# Designing a minibinder against an eL8/eL30/eS12/Gadd45 domain protein

The target is a ribosomal protein eL8/eL30/eS12/Gadd45 domain-containing protein from Gemmatimonadota: MAEGIPRPIPPPERALADILGLAARARALVHGTDMTRKAVREGEVRSVLLAGDAAPAQAQKLVPLLEARRVPFHVCLSREALGFAIGRGPVSAVGITNDSFAKRVAVLVAALSSPQG

The starting design is a 93-residue minibinder: SIKEAQKKGYEEGQKIVKKMQKEAKEAKSPKEALKIVKEHRNKVYEVLMEVDKKIKKQPNKKPLQEYSDDEIAELGNIANNLVAKYKAKIAAQ

Predicted complex (target, then binder):
Amino acid sequence: MAEGIPRPIPPPERALADILGLAARARALVHGTDMTRKAVREGEVRSVLLAGDAAPAQAQKLVPLLEARRVPFHVCLSREALGFAIGRGPVSAVGITNDSFAKRVAVLVAALSSPQG
Amino acid sequence: SIKEAQKKGYEEGQKIVKKMQKEAKEAKSPKEALKIVKEHRNKVYEVLMEVDKKIKKQPNKKPLQEYSDDEIAELGNIANNLVAKYKAKIAAQ
Repeated sequence: MAEGIPRPIPPPERALADILGLAARARALVHGTDMTRKAVREGEVRSVLLAGDAAPAQAQKLVPLLEARRVPFHVCLSREALGFAIGRGPVSAVGITNDSFAKRVAVLVAALSSPQG
Repeated sequence: SIKEAQKKGYEEGQKIVKKMQKEAKEAKSPKEALKIVKEHRNKVYEVLMEVDKKIKKQPNKKPLQEYSDDEIAELGNIANNLVAKYKAKIAAQ
């Protein structure tokens, strides 16, 4: 049995990673659960990405706050993929602090979440 | 080329930031200045995303670390520092 080459990254996932990398470099996002919660409480966060394999305790810290503040969030990517997109090690959450980036991210997340549209 | 598109986007972003700084200094209040800075910051981000769209129409098999980032970070830092400055002035009123 052959251990194959890693499967290629789907185009919507690559596009999402690229826009997240741009947002990070432009200082239009914060990363990590604690920094994201702080930025949400300060009213700076327009949307949140939560990694699909985030520990339940990390999600518990963040999701009720997002719901209370009416901040939309999306569950997508692994912690490793999310961290890689922004040039860091694995992260459970990022908070996008700008409307234009948040809108583009939402479009790309929808494309990724569709089972194969 | 990718580098030409990135350079053009940076130059457009610089023009917007310079206009942001000038208009914010001419604003009648810190609240007006904050609004101006946020509006121009959004324009900078839209320029950067438009450049990204043009680059992504080209074939590229490599991961995304092709962008030179010091210039992009500079634009973001200037805008965010101005946002922080005017928020502090509003809070001090």

The site joins two stretches of the target. One carries helical D18, I19, L22, R25 and A26, then loop residue R27; the other runs from loop residue N98 into a helix bearing S100, F101 and R104. Together they present a hydrophobic patch with a polar, charged rim to the binder's second and third helices.

All structures and outcomes here are computed predictions, not laboratory measurements. Each variant makes substitutions in the best binder so far, called the parent sequence.

1. What do L48M, L64P and A73R do together? Binder L48 rests on target L22, L64 meets target D18, and A73 grazes target R25 and R27. Predicted binding is reduced, and the variant cannot be placed reliably. Proline may disturb the third helix, or the new arginine may repel the target's, but these effects cannot be separated.

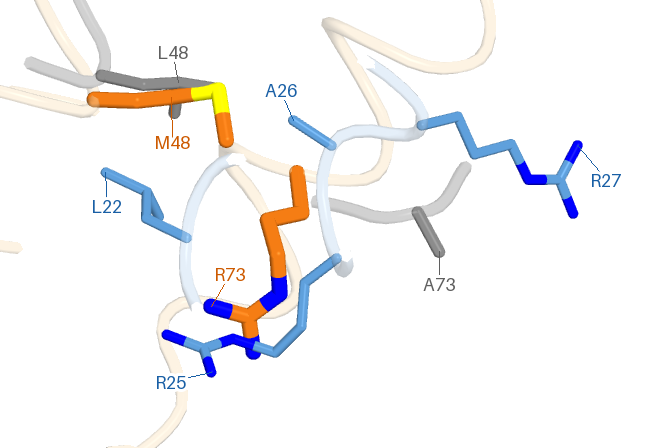
L48M and A73R near target L22, R25, A26 and R27, with old side chains gray, new ones orange and target residues blue. Throughout, dashed lines are the polar contacts of just the one model drawn; only those that persist from model to model count as bonds in the text.

2. What about K61P, at a third-helix position with no consistent target contact? Predicted binding is weaker, and the binder's placement becomes uncertain. Proline restricts the backbone, so it may alter how this helix sits.

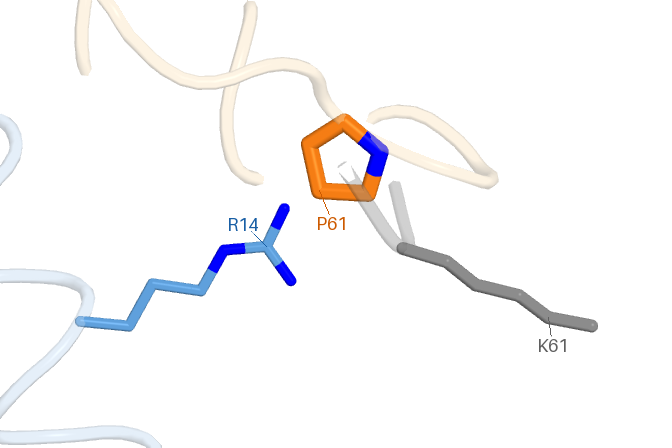
K61P near target R14, with the variant overlaid on the parent's pose.

3. Does R41Q matter, given that binder R41 only brushes target T97? Predicted binding is greatly improved, and this becomes the parent sequence. Q41 itself just skims target N98, but binder N42 gains a hydrogen bond to target S100, E46 packs against that serine, and M49 reaches target R104. Binder L48 loses target L22, and K87 loses its salt bridge to target E44. Removing a long, positive side chain may let the second helix settle closer to this arginine-rich site.

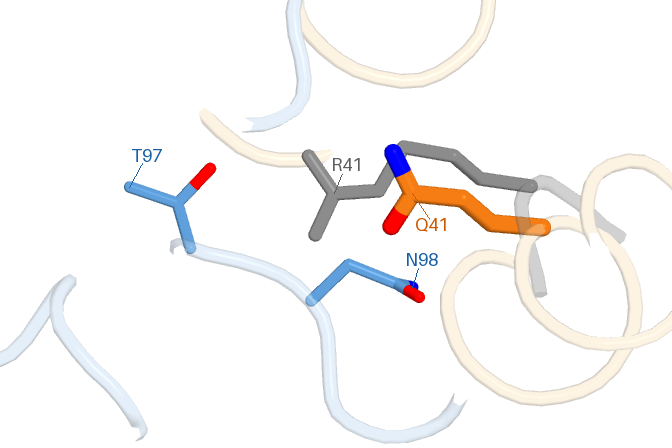
R41Q beside target T97 and N98.

4. How does I72V fare, trimming a binder residue that lies against target R25 and A26? Predicted binding is essentially unchanged, so the parent stays. Valine keeps both contacts, suggesting that isoleucine's extra carbon is dispensable.

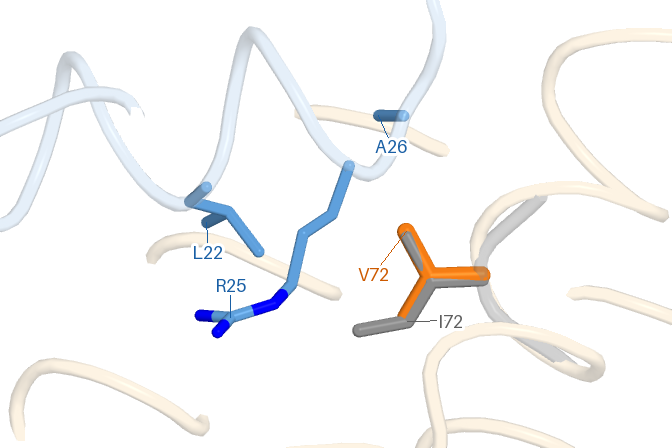
I72V with target L22, R25 and A26.

5. What follows from K19E, Y45M and K57Q? Neither lysine steadily touches the target, while Y45 packs against target A26, A28, N98 and F101 and hydrogen-bonds to the A26 backbone. The trio is expected to enhance affinity, and all three are carried forward. M45 keeps target A26, N98 and F101 but gives up A28 and the hydrogen bond, and binder N42 loses a hydrogen bond to target S100. These contacts do not explain the gain, though a less positive binder might suit the target's arginines.

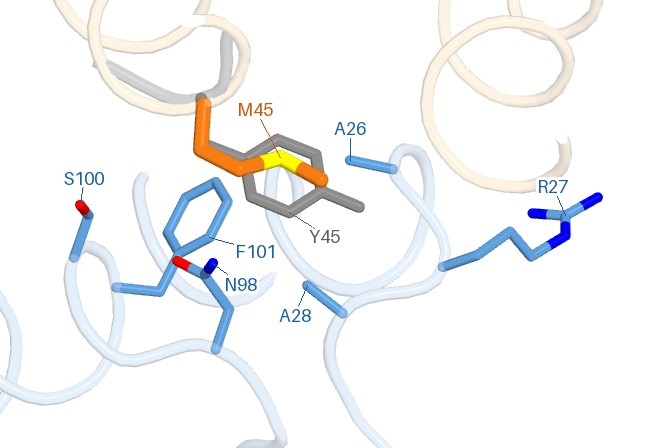
Y45M among target A26, R27, A28, N98, S100 and F101.

6. Where do Q21E, Q57K and S68F lead? Binder Q21 and Q57 have no lasting target contact, and S68 lightly touches target R25. Predicted binding is about the same, and none is kept. None of the new side chains engages the target steadily, which may be why.

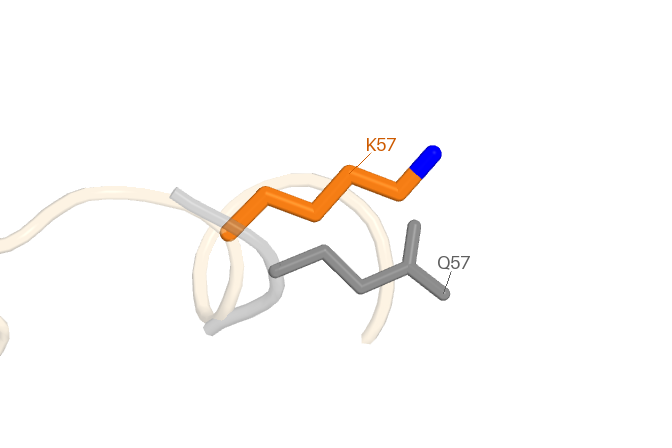
Q57K, with no target residue near enough to draw.

7. What if M45Y restores tyrosine where methionine meets target A26, N98 and F101? Predicted binding is effectively unchanged, and M45 remains. Tyrosine recovers target A28 and the hydrogen bond to the A26 backbone. Either side chain seems to serve, hinting that the gain in variant 5 owes more to the lysine substitutions.

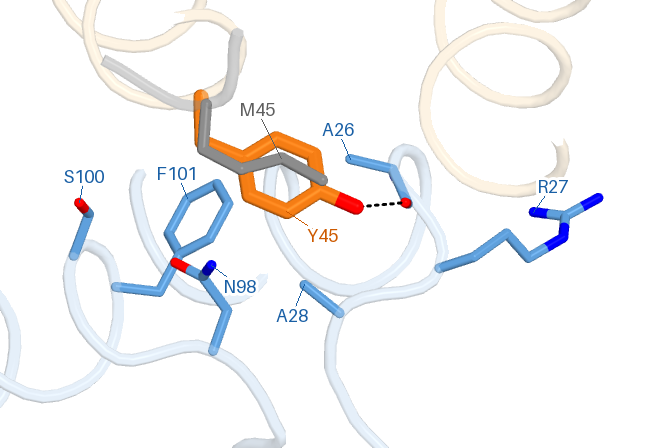
M45Y among target A26, R27, A28, N98, S100 and F101.

8. What does N77Y do, where binder N77 makes only glancing contact with target R27? Predicted binding is much weaker. The ring packs against R27, but binder D69 loses its salt bridge to target R25, and E46 no longer packs against target S100. Accommodating the bulk probably pulls other parts of the interface apart.

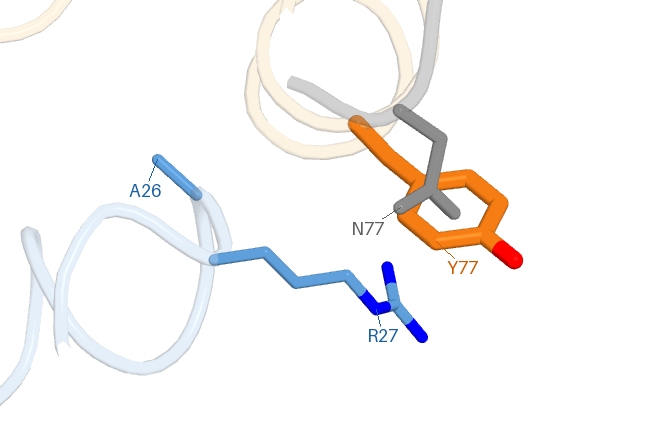
N77Y beside target A26 and R27.

9. How do Y67E, I72Y and A73E combine? Binder Y67 has no regular target partner, I72 sits on target R25 and A26, and A73 grazes target R25 and R27. They are expected to reduce affinity. E73 forms a salt bridge with target R27, but Y72 trades its position's usual partners for target L22. The ring may be too large for that spot, although it is not tested alone.

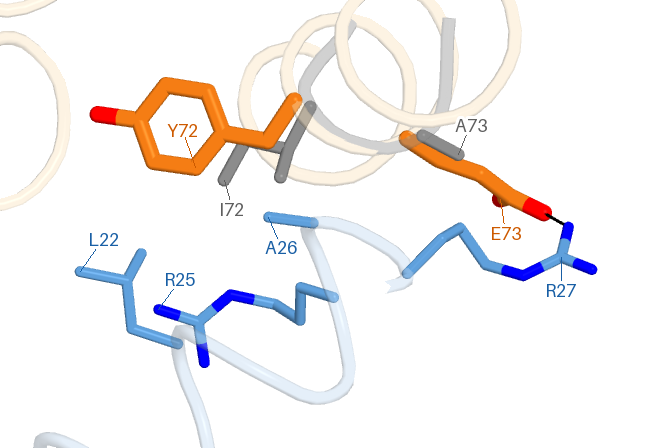
I72Y and A73E with target L22, R25, A26 and R27.

10. What happens with M49F, N60F and I72D? Binder M49 nestles among target I19, L22, S100, F101 and R104, loop residue N60 makes no stable contact, and I72 covers target R25 and A26. Predicted binding is sharply reduced, with no dependable bound arrangement. A rigid ring may not fit where flexible methionine does, and aspartate may be costly to bury, but no one substitution can be blamed.

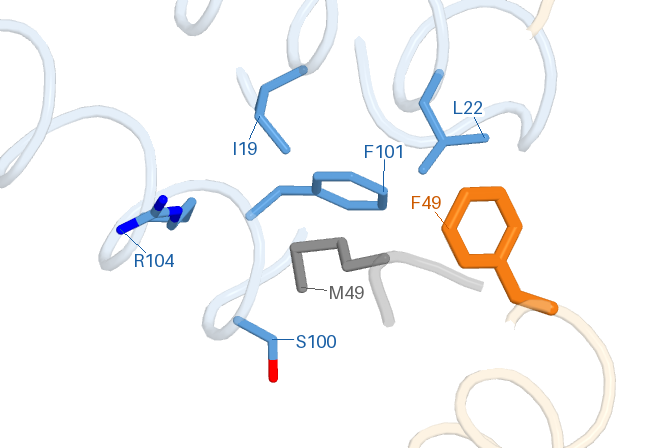
M49F overlaid on the parent's pose, with target I19, L22, S100, F101 and R104.

11. What does I72V do in the current parent, where isoleucine still meets target R25 and A26? Predicted binding again holds level, and I72 stays. Both contacts survive, so the smaller branched side chain apparently does the same job.

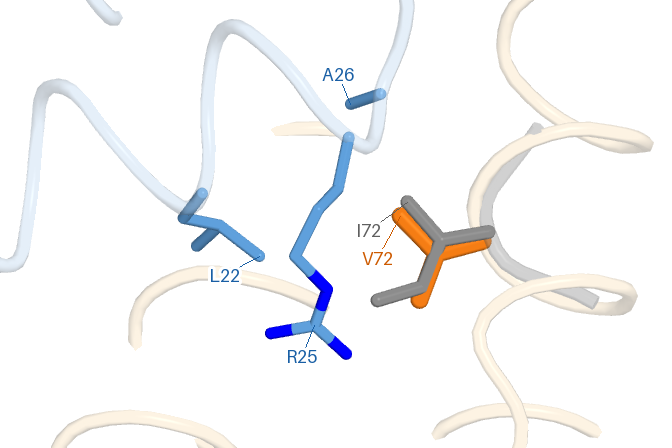
I72V next to target L22, R25 and A26.

12. What about D52G and I72S, when binder D52 leans on target L22 and I72 on target R25 and A26? Predicted binding is far weaker. G52 hardly reaches L22, and S72 keeps only R25. Despite some new contacts elsewhere, binder M49 loses target L22 and R104, E46 loses its packing on target S100, and K53 approaches the like-charged target R104. Glycine may loosen the second helix, while serine offers little hydrophobic surface.

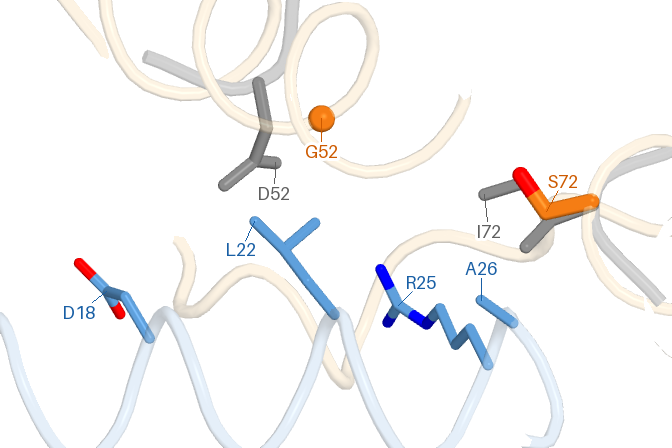
I72S and D52G with target D18, L22, R25 and A26.

13. Does Q58E, in a binder loop with no persistent target contact, make a difference? Predicted binding is practically unchanged, and the parent is retained. Glutamate finds no partner either, so extra negative charge here seems to add little.

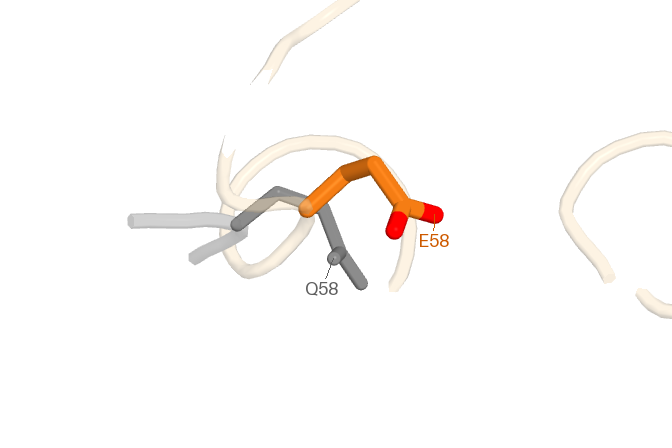
Q58E, with no target residue within drawing range.

14. What comes of pairing S68F with I72V? Binder S68 skims target R25, and I72 contacts target R25 and A26. Predicted binding is stronger, and both enter the parent sequence. V72 adds target L22 to its contacts, and F68 brushes that leucine too. Binder N77 gains a hydrogen bond to target R27, while M45 loses target N98. Neither substitution helps in earlier variants, so they may cooperate to reseat the third helix.

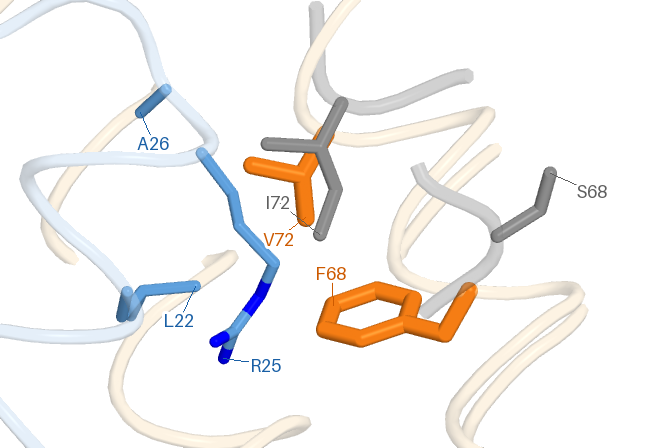
I72V and S68F beside target L22, R25 and A26.

15. What is the effect of E46D and D52P? Binder E46 packs against and hydrogen-bonds to target S100, while D52 touches target L22 and forms a salt bridge with target R25. The pair is expected to reduce affinity greatly, and the binder shifts position. D46 keeps only the hydrogen bond, and P52 only the L22 contact. Binder K56 leaves target D18, and K53 nears target R104. Proline within the helix is a plausible cause, though the shorter acid may contribute.

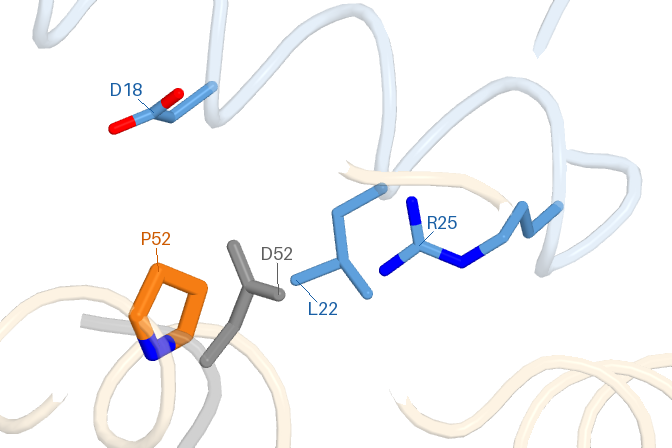
D52P with target D18, L22 and R25.

16. How do N42M and Q65W fare? Binder N42 hydrogen-bonds to target N98 and, through its backbone, to target S100; Q65 scarcely meets target R25. Predicted binding is much reduced, and no clear docking position emerges. Methionine cannot replace asparagine's side-chain hydrogen bonding, which may matter, as may the tryptophan's bulk.

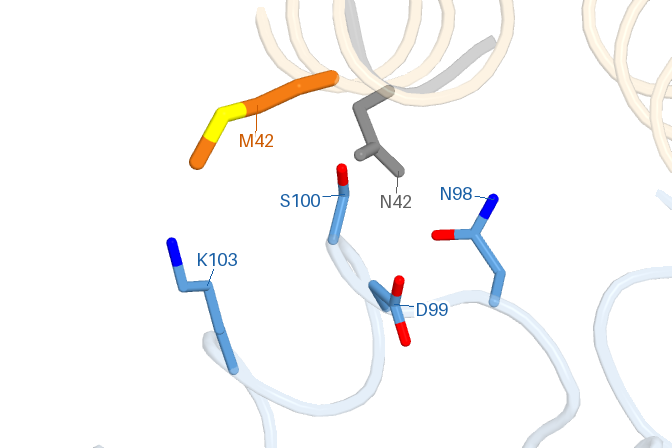
N42M near target N98, D99, S100 and K103.

17. What does K56Y do, where the binder's lysine rests on target D18 close to the positive target R25? Predicted binding is weaker. Tyrosine keeps the D18 contact and removes the like-charge pairing, and binder M45 regains target N98, but N77 loses its hydrogen bond to target R27. That distant loss may outweigh any local relief.

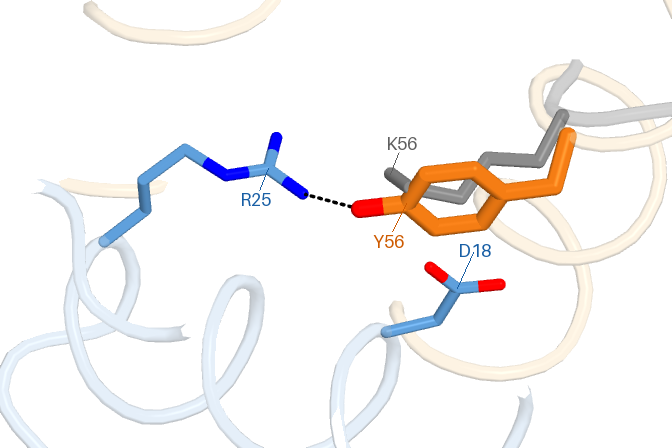
K56Y beside target D18 and R25.

The best design is variant 14, with far stronger predicted binding than the start and a confidently modelled interface. It carries K19E, R41Q, Y45M, K57Q, S68F and I72V: SIKEAQKKGYEEGQKIVKEMQKEAKEAKSPKEALKIVKEHQNKVMEVLMEVDKKIKQQPNKKPLQEYFDDEVAELGNIANNLVAKYKAKIAAQ

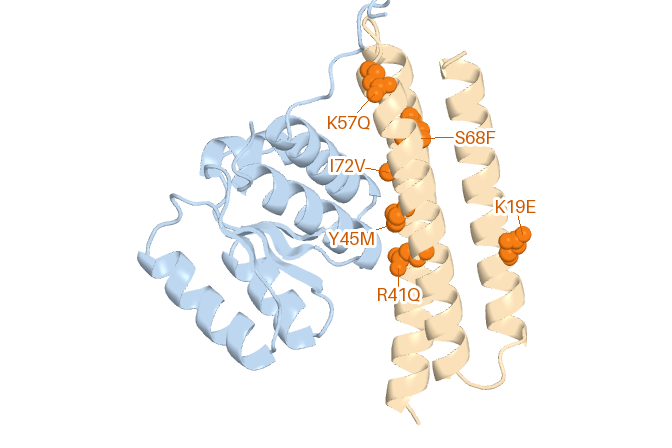
The whole final complex, with the target pale blue, the binder pale orange and side chains that differ from the start as orange spheres.

The predictions favor a hydrophobic center of well-fitted side chains: methionine at binder position 49 against target I19, L22 and F101, methionine or tyrosine at 45 over target A26 and F101, and a branched residue at 72, best as valine paired with F68. Around it they favor polar partners. Binder N42 and E46 hydrogen-bond to target N98 and S100, N77 and N80 hold target R27, and acidic E50, D52 and D69 pair with target R104 or R25. Glutamine in place of arginine at 41 gives the clearest single gain.

The predictions disfavor tyrosine at binder positions 56 and 77, and every variant that puts proline in a helix. Glycine at 52 and aromatic, polar or charged residues at 72 also look worth avoiding, although they appear only alongside other substitutions.